The target is the colicin M immunity protein from Enterobacteriaceae.

Target sequence: MLLFFSGSEDKGPACYQVSDEQARTFVKNDYLQRMKRWDNDVQLLGTEIPKITWEKIERSLTDVEDEKTLLVPFKAEGPEGKRMYYGMYHCEEGYVEYAND

Starting minibinder sequence: SVVDVVERFLRENGLPVDDLIRRGRNVFRRFGIDPDDVEILEEEEEDGYLIVRLRANGKRWRLYIYRDEMRLERIS

In silico complex, binder last:
Amino acid sequence: MLLFFSGSEDKGPACYQVSDEQARTFVKNDYLQRMKRWDNDVQLLGTEIPKITWEKIERSLTDVEDEKTLLVPFKAEGPEGKRMYYGMYHCEEGYVEYAND
Amino acid sequence: SVVDVVERFLRENGLPVDDLIRRGRNVFRRFGIDPDDVEILEEEEEDGYLIVRLRANGKRWRLYIYRDEMRLERIS
């Protein structure tokens, strides 16, 4: 019996396999799509395409292989204002959840 | 509790309860908040979204949920 599985589609890379650049790219793309639905943030910044300044991604040295999320901090700035965000990137599951100051 | 409030909202809207509760707990814990030890200040529910204003760790927070999207905002 021949069975077809899409097992590789179930997971993205483990977080230790994701470079800072890859994580930031994923978060930026996700953020700009979600931003369009966050009317208050658009009004606060004055744009749907703010300038993004990346902050340091801190990684655990003791739990590298067990780390399931990367916290990707960034500042978004537009003509009307700026805001500090934290994108919680779930590497294998392939989504981002946000917090902000 | 905020978990009970969110769970009830998710069930009422036909959303994946266990998955989103797990994800929500992880978000709280990542930002140093015990999801079982928060004070609910206000709840607002309208047209498929839930906003819960909370006090935790001496600060005020806003949890926003719409479909499978969650966002935690520090107000103070």
């Amino acid at each position: 019996m021949l069975l077809f599985f899409s097992g590789s589609e179930d997971k993205g890379p483990a977080c230790y396999q994701v470079s800072d650049e890859q994580a930031r790219t994923f978060v930026k793309n996700d953020y700009l799509q979600r931003m369009k639905r966050w009317d208050n943030d658009v009004q606060l910044l004055g744009t749907e395409i703010p300038k993004i300044t990346w902050e340091k991604i801190e990684r655990s040295l003791t739990d590298v292989e067990d780390e399931k999320t990367l916290l990707v901090p960034f500042k978004a700035e537009g003509p009307e204002g700026k805001r500090m965000y934290y994108g919680m990137y779930h590497c294998e599951e392939g989504y981002v959840e946000y917090a902000n100051d | 509790s905020v978990v009970d409030v969110v769970e009830r909202f998710l069930r009422e809207n036909g959303l994946p309860v266990d998955d989103l509760i797990r994800r929500g707990r992880n978000v709280f814990r990542r930002f140093g908040i015990d999801p079982d030890d928060v004070e609910i200040l206000e709840e607002e529910e309208e047209d498929g979204y839930l906003i819960v204003r909370l006090r935790a760790n001496g600060k005020r927070w806003r949890l926003y949920i719409y479909r499978d999207e969650m966002r935690l905002e520090r107000i103070s």

All structures and outcomes here are computed rather than measured, and real binding may differ.

The first candidate changes arginine 71 to valine in the binder's fourth strand, and is predicted to bind worse than the template, the best design so far (initially the starting sequence). Arg71 lies against the target's Trp38 and Tyr98, forms a salt bridge with Asp41 and hydrogen-bonds to Asn100, despite sitting near the positive Arg83. With valine, probably too short to reach these partners, the binder has no reliable placement.

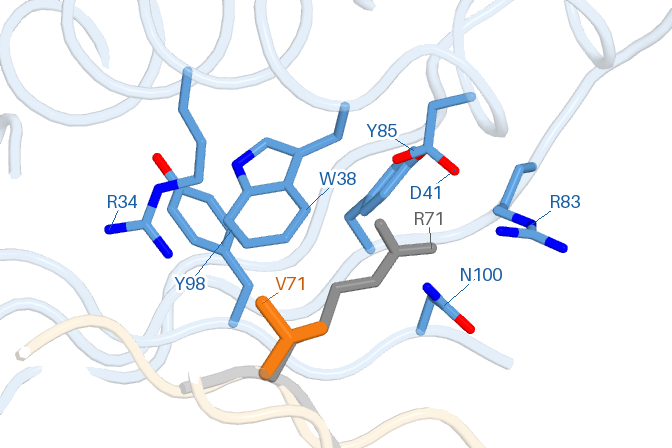
Arginine 71 to valine, with the old side chain gray, the new one orange and target residues, including Trp38, Asp41 and Tyr98, blue. Throughout, dashed lines are the polar contacts of just the one model drawn; the text counts only contacts that most of the models share.

Carrying leucine 72 to lysine, the binder is expected to bind worse than the template. Leu72 pairs backbone to backbone with the target's strand at Tyr98 and Asn100. Lysine could in principle do the same, yet the docking becomes uncertain, so the side chain seems to matter too.

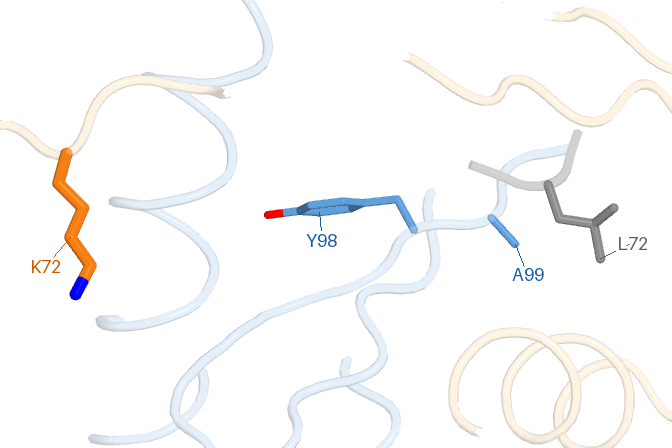
Leucine 72 to lysine, overlaid on the template's pose beside target Tyr98 and Ala99.

The glutamate 73 to aspartate candidate should, by prediction, bind less tightly than the template. Binder Glu73 forms a salt bridge with target Arg83 and rests against Asn100. Aspartate keeps the charge but is a carbon shorter, and no clear binding mode emerges, which suggests that reach matters.

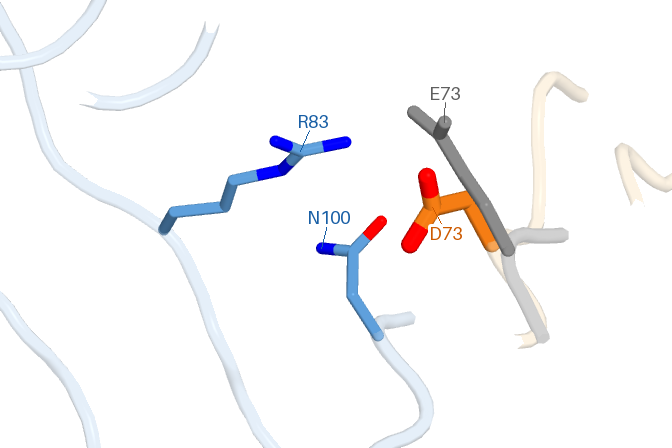
Glutamate 73 to aspartate, with target Arg83 and Asn100.

In the modelled complex, changing glutamate 73 to arginine leaves binding about as favorable as the template's. Arginine still touches target Asn100, although it puts a like charge near Arg83, and binder Glu69 loses its salt bridge to target Arg34. Length may count for more than charge here. The edit is not kept.

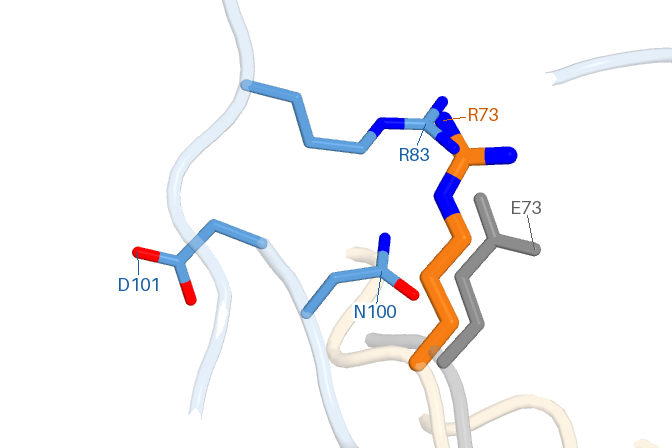
Glutamate 73 to arginine, with target Arg83, Asn100 and Asp101.

For arginine 23 to valine, in the binder's second helix, the predicted verdict is weaker binding. Arg23 lies along the target's Tyr95 and Glu97, hydrogen-bonding to the first and pairing with the charge of the second. Valine can do neither, which probably explains why the complex is no longer well defined.

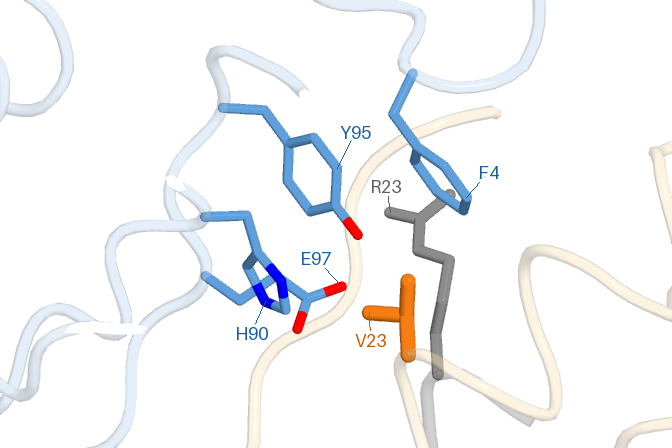
Arginine 23 to valine, with target His90, Tyr95 and Glu97.

With valine 27 to leucine, the binder is predicted to bind far better than the template. Val27, also in the second helix, touches target Met88 and Glu97. Leucine contacts Met88, while binder Arg30 gains a hydrogen bond to target Thr69. The longer nonpolar side chain plausibly fits the methionine better and settles the helix against the target's strands. This candidate becomes the template.

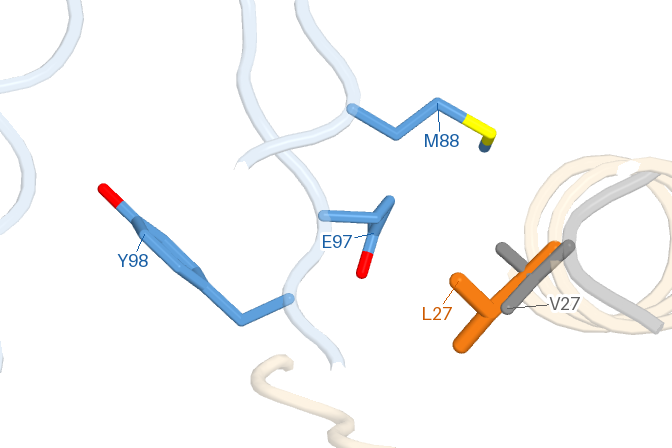
Valine 27 to leucine, with target Met88, Glu97 and Tyr98.

The leucine 27 to lysine candidate is expected to bind far less tightly than the new template. Leucine's contact with target Met88 gives way to an unresolved arrangement. Even with target Glu97 nearby, burying a charge against methionine is probably costly.

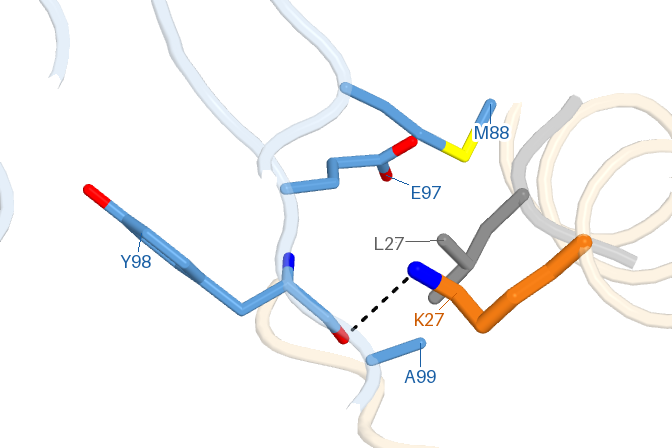
Leucine 27 to lysine, with target Met88 and Glu97.

In the computed complex, the leucine 72 to glutamate candidate binds far less favorably than the template. The backbone pairing with target Tyr98 and Asn100 can no longer be placed with confidence. Both charges now fare poorly, suggesting that this position needs a nonpolar side chain.

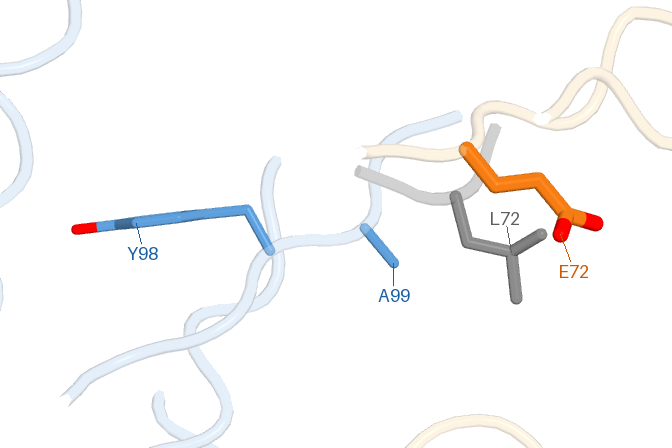
Leucine 72 to glutamate, overlaid on the template's pose beside target Tyr98 and Ala99.

Glutamate 73 to aspartate returns, now alongside binder Leu27, and is predicted to destabilize binding greatly. Where glutamate reaches target Arg83 and Asn100, aspartate again leaves the binder's position in doubt. The improved helix apparently cannot make up for the shorter side chain.

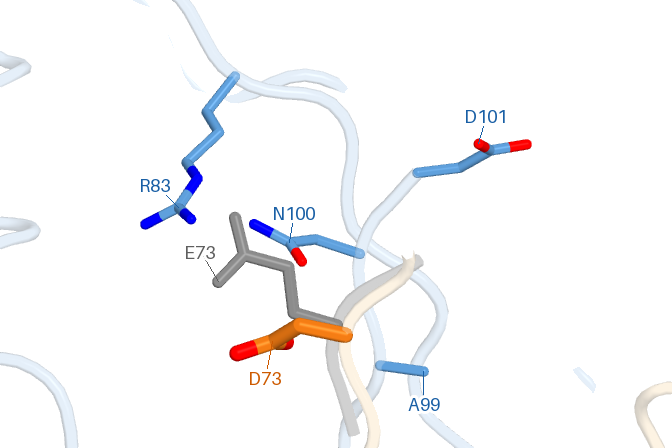
Glutamate 73 to aspartate, with target Arg83, Ala99, Asn100 and Asp101.

Carrying glutamate 73 to tyrosine, the binder is modelled as binding far worse than the template. Tyrosine cannot form the salt bridge to target Arg83, and no dependable docking remains. Since arginine is tolerated in the starting design, the rigid ring is a likelier cause than the lost charge alone.

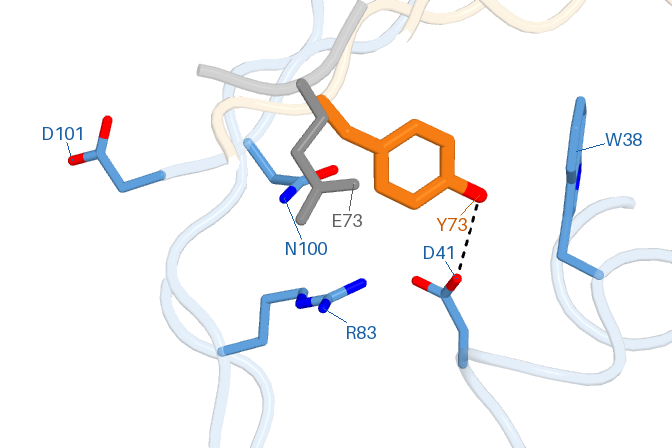
Glutamate 73 to tyrosine, with target Trp38, Arg83 and Asn100.

The phenylalanine 31 to tyrosine candidate is expected to bind far less tightly than the template. Either ring, projecting from the second helix, sits against target Leu71, Tyr86 and Ala99, and the new hydroxyl adds a hydrogen bond to the backbone of Tyr86. However, binder Arg74 loses its salt bridge to target Asp101. That loss, or the cost of burying a hydroxyl, may outweigh the added bond.

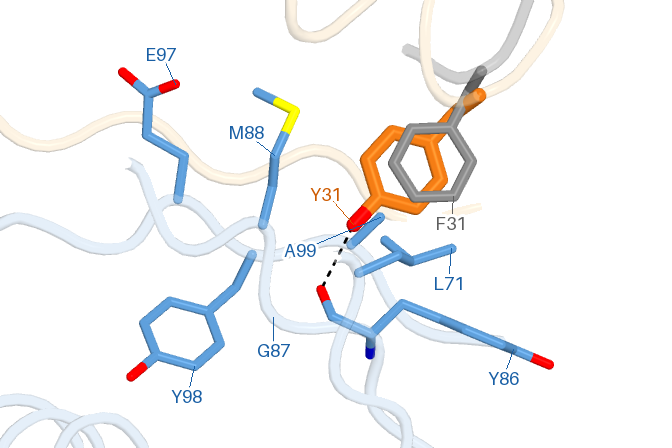
Phenylalanine 31 to tyrosine, with target Leu71, Tyr86 and Ala99.

Modelled with the target, the arginine 74 to valine candidate binds far less favorably than the template. Valine keeps the fourth strand's backbone hydrogen bond to target Asn100 and touches Asp101, but cannot pair with its charge as arginine does. The missing salt bridge is the likely cause.

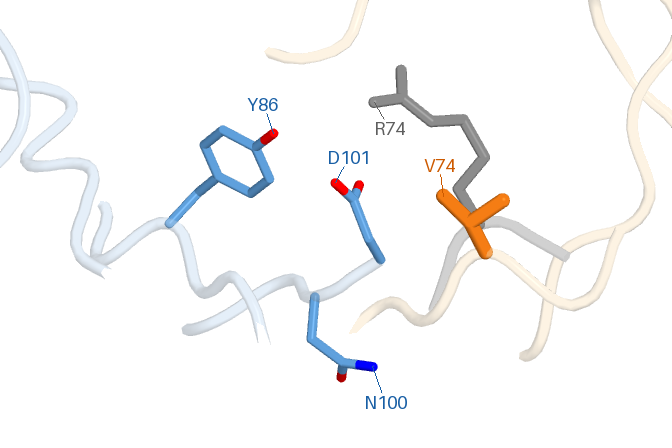
Arginine 74 to valine, with target Tyr86, Asn100 and Asp101.

For methionine 70 to isoleucine, the predicted verdict is stronger binding. Both side chains only graze target Glu97 and Tyr98, so the contacts do not explain the gain. Isoleucine's branched side chain favors strands and may steady the binder's fourth. The edit joins Leu27 in the template.

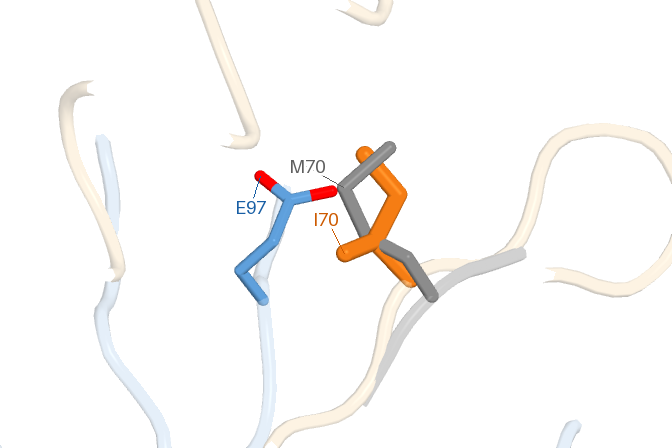
Methionine 70 to isoleucine, with target Glu97.

With leucine 72 to tryptophan, the binder is predicted to bind far worse than the template. Leucine supports the pairing with target Tyr98 and Asn100, whereas tryptophan yields no convincing complex. Being nonpolar seems insufficient, as the large ring may crowd the paired strands.

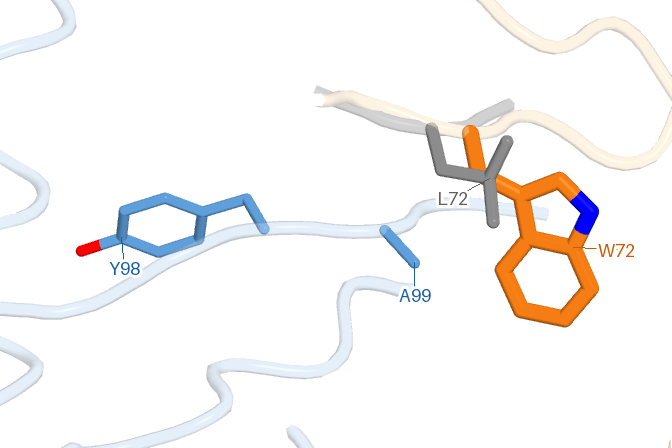
Leucine 72 to tryptophan, overlaid on the template's pose beside target Tyr98 and Ala99.

The leucine 27 to serine candidate is expected to bind far less tightly than the template. Small, polar serine probably cannot cover target Met88 as leucine does, and the binder's orientation becomes uncertain. Together with valine and lysine, this points to a need for nonpolar bulk.

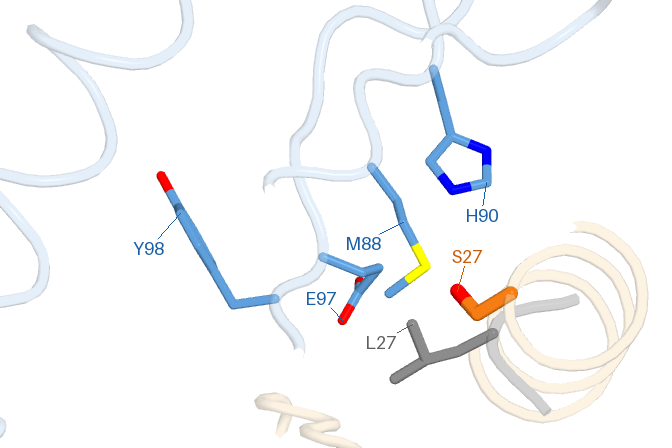
Leucine 27 to serine, with target Met88, His90 and Glu97.

In the computed complex, the asparagine 26 to leucine candidate binds more favorably than the template. Asn26, in the second helix, only skims target Met88 and His90, while leucine rests against target Glu65, presumably along its nonpolar carbons. That packing appears to outweigh the new approach of binder Asp19 to the similarly charged target Glu93. The edit is kept.

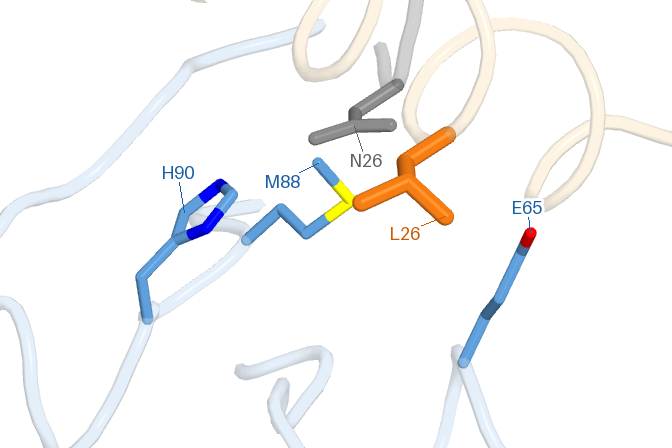
Asparagine 26 to leucine, with target Glu65, Met88 and His90.

The best design combines valine 27 to leucine, methionine 70 to isoleucine and asparagine 26 to leucine. It is predicted to bind far better than the start, with a confidently modelled interface.

Final sequence: SVVDVVERFLRENGLPVDDLIRRGRLLFRRFGIDPDDVEILEEEEEDGYLIVRLRANGKRWRLYIYRDEIRLERIS

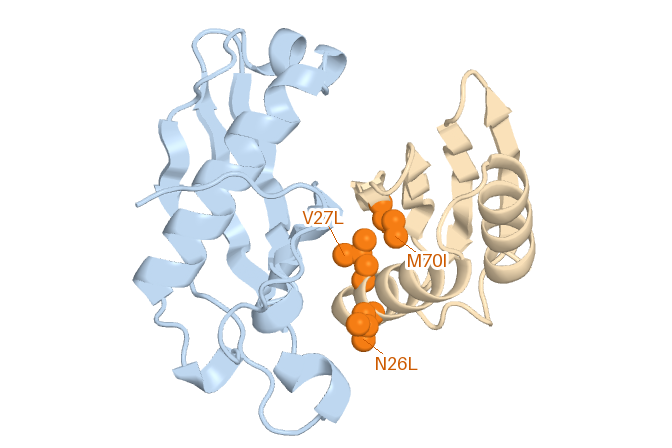
The whole final complex, with the target pale blue, the binder pale orange and the side chains that differ from the start as orange spheres.

The predictions favor a binder that holds this target with both a helix and a paired strand. On the helix, they favor leucine at 27 against target Met88, leucine at 26 against Glu65, phenylalanine at 31 against Tyr86 and Ala99, and arginine at 23 reaching Tyr95 and Glu97. On the strand, they favor isoleucine at 70, a medium-sized aliphatic side chain at 72, a long, flexible polar one at 73, and arginines at 71 and 74 for target Asp41 and Asp101. Binder Arg22, Arg30 and Glu69 also make polar contacts, but remain untested.

The predictions argue against trading the arginines at 23, 71 or 74 for valine, placing a charged or small polar residue at 27, adding a hydroxyl at 31, putting a charge or large ring at 72, and using a short or aromatic side chain at 73.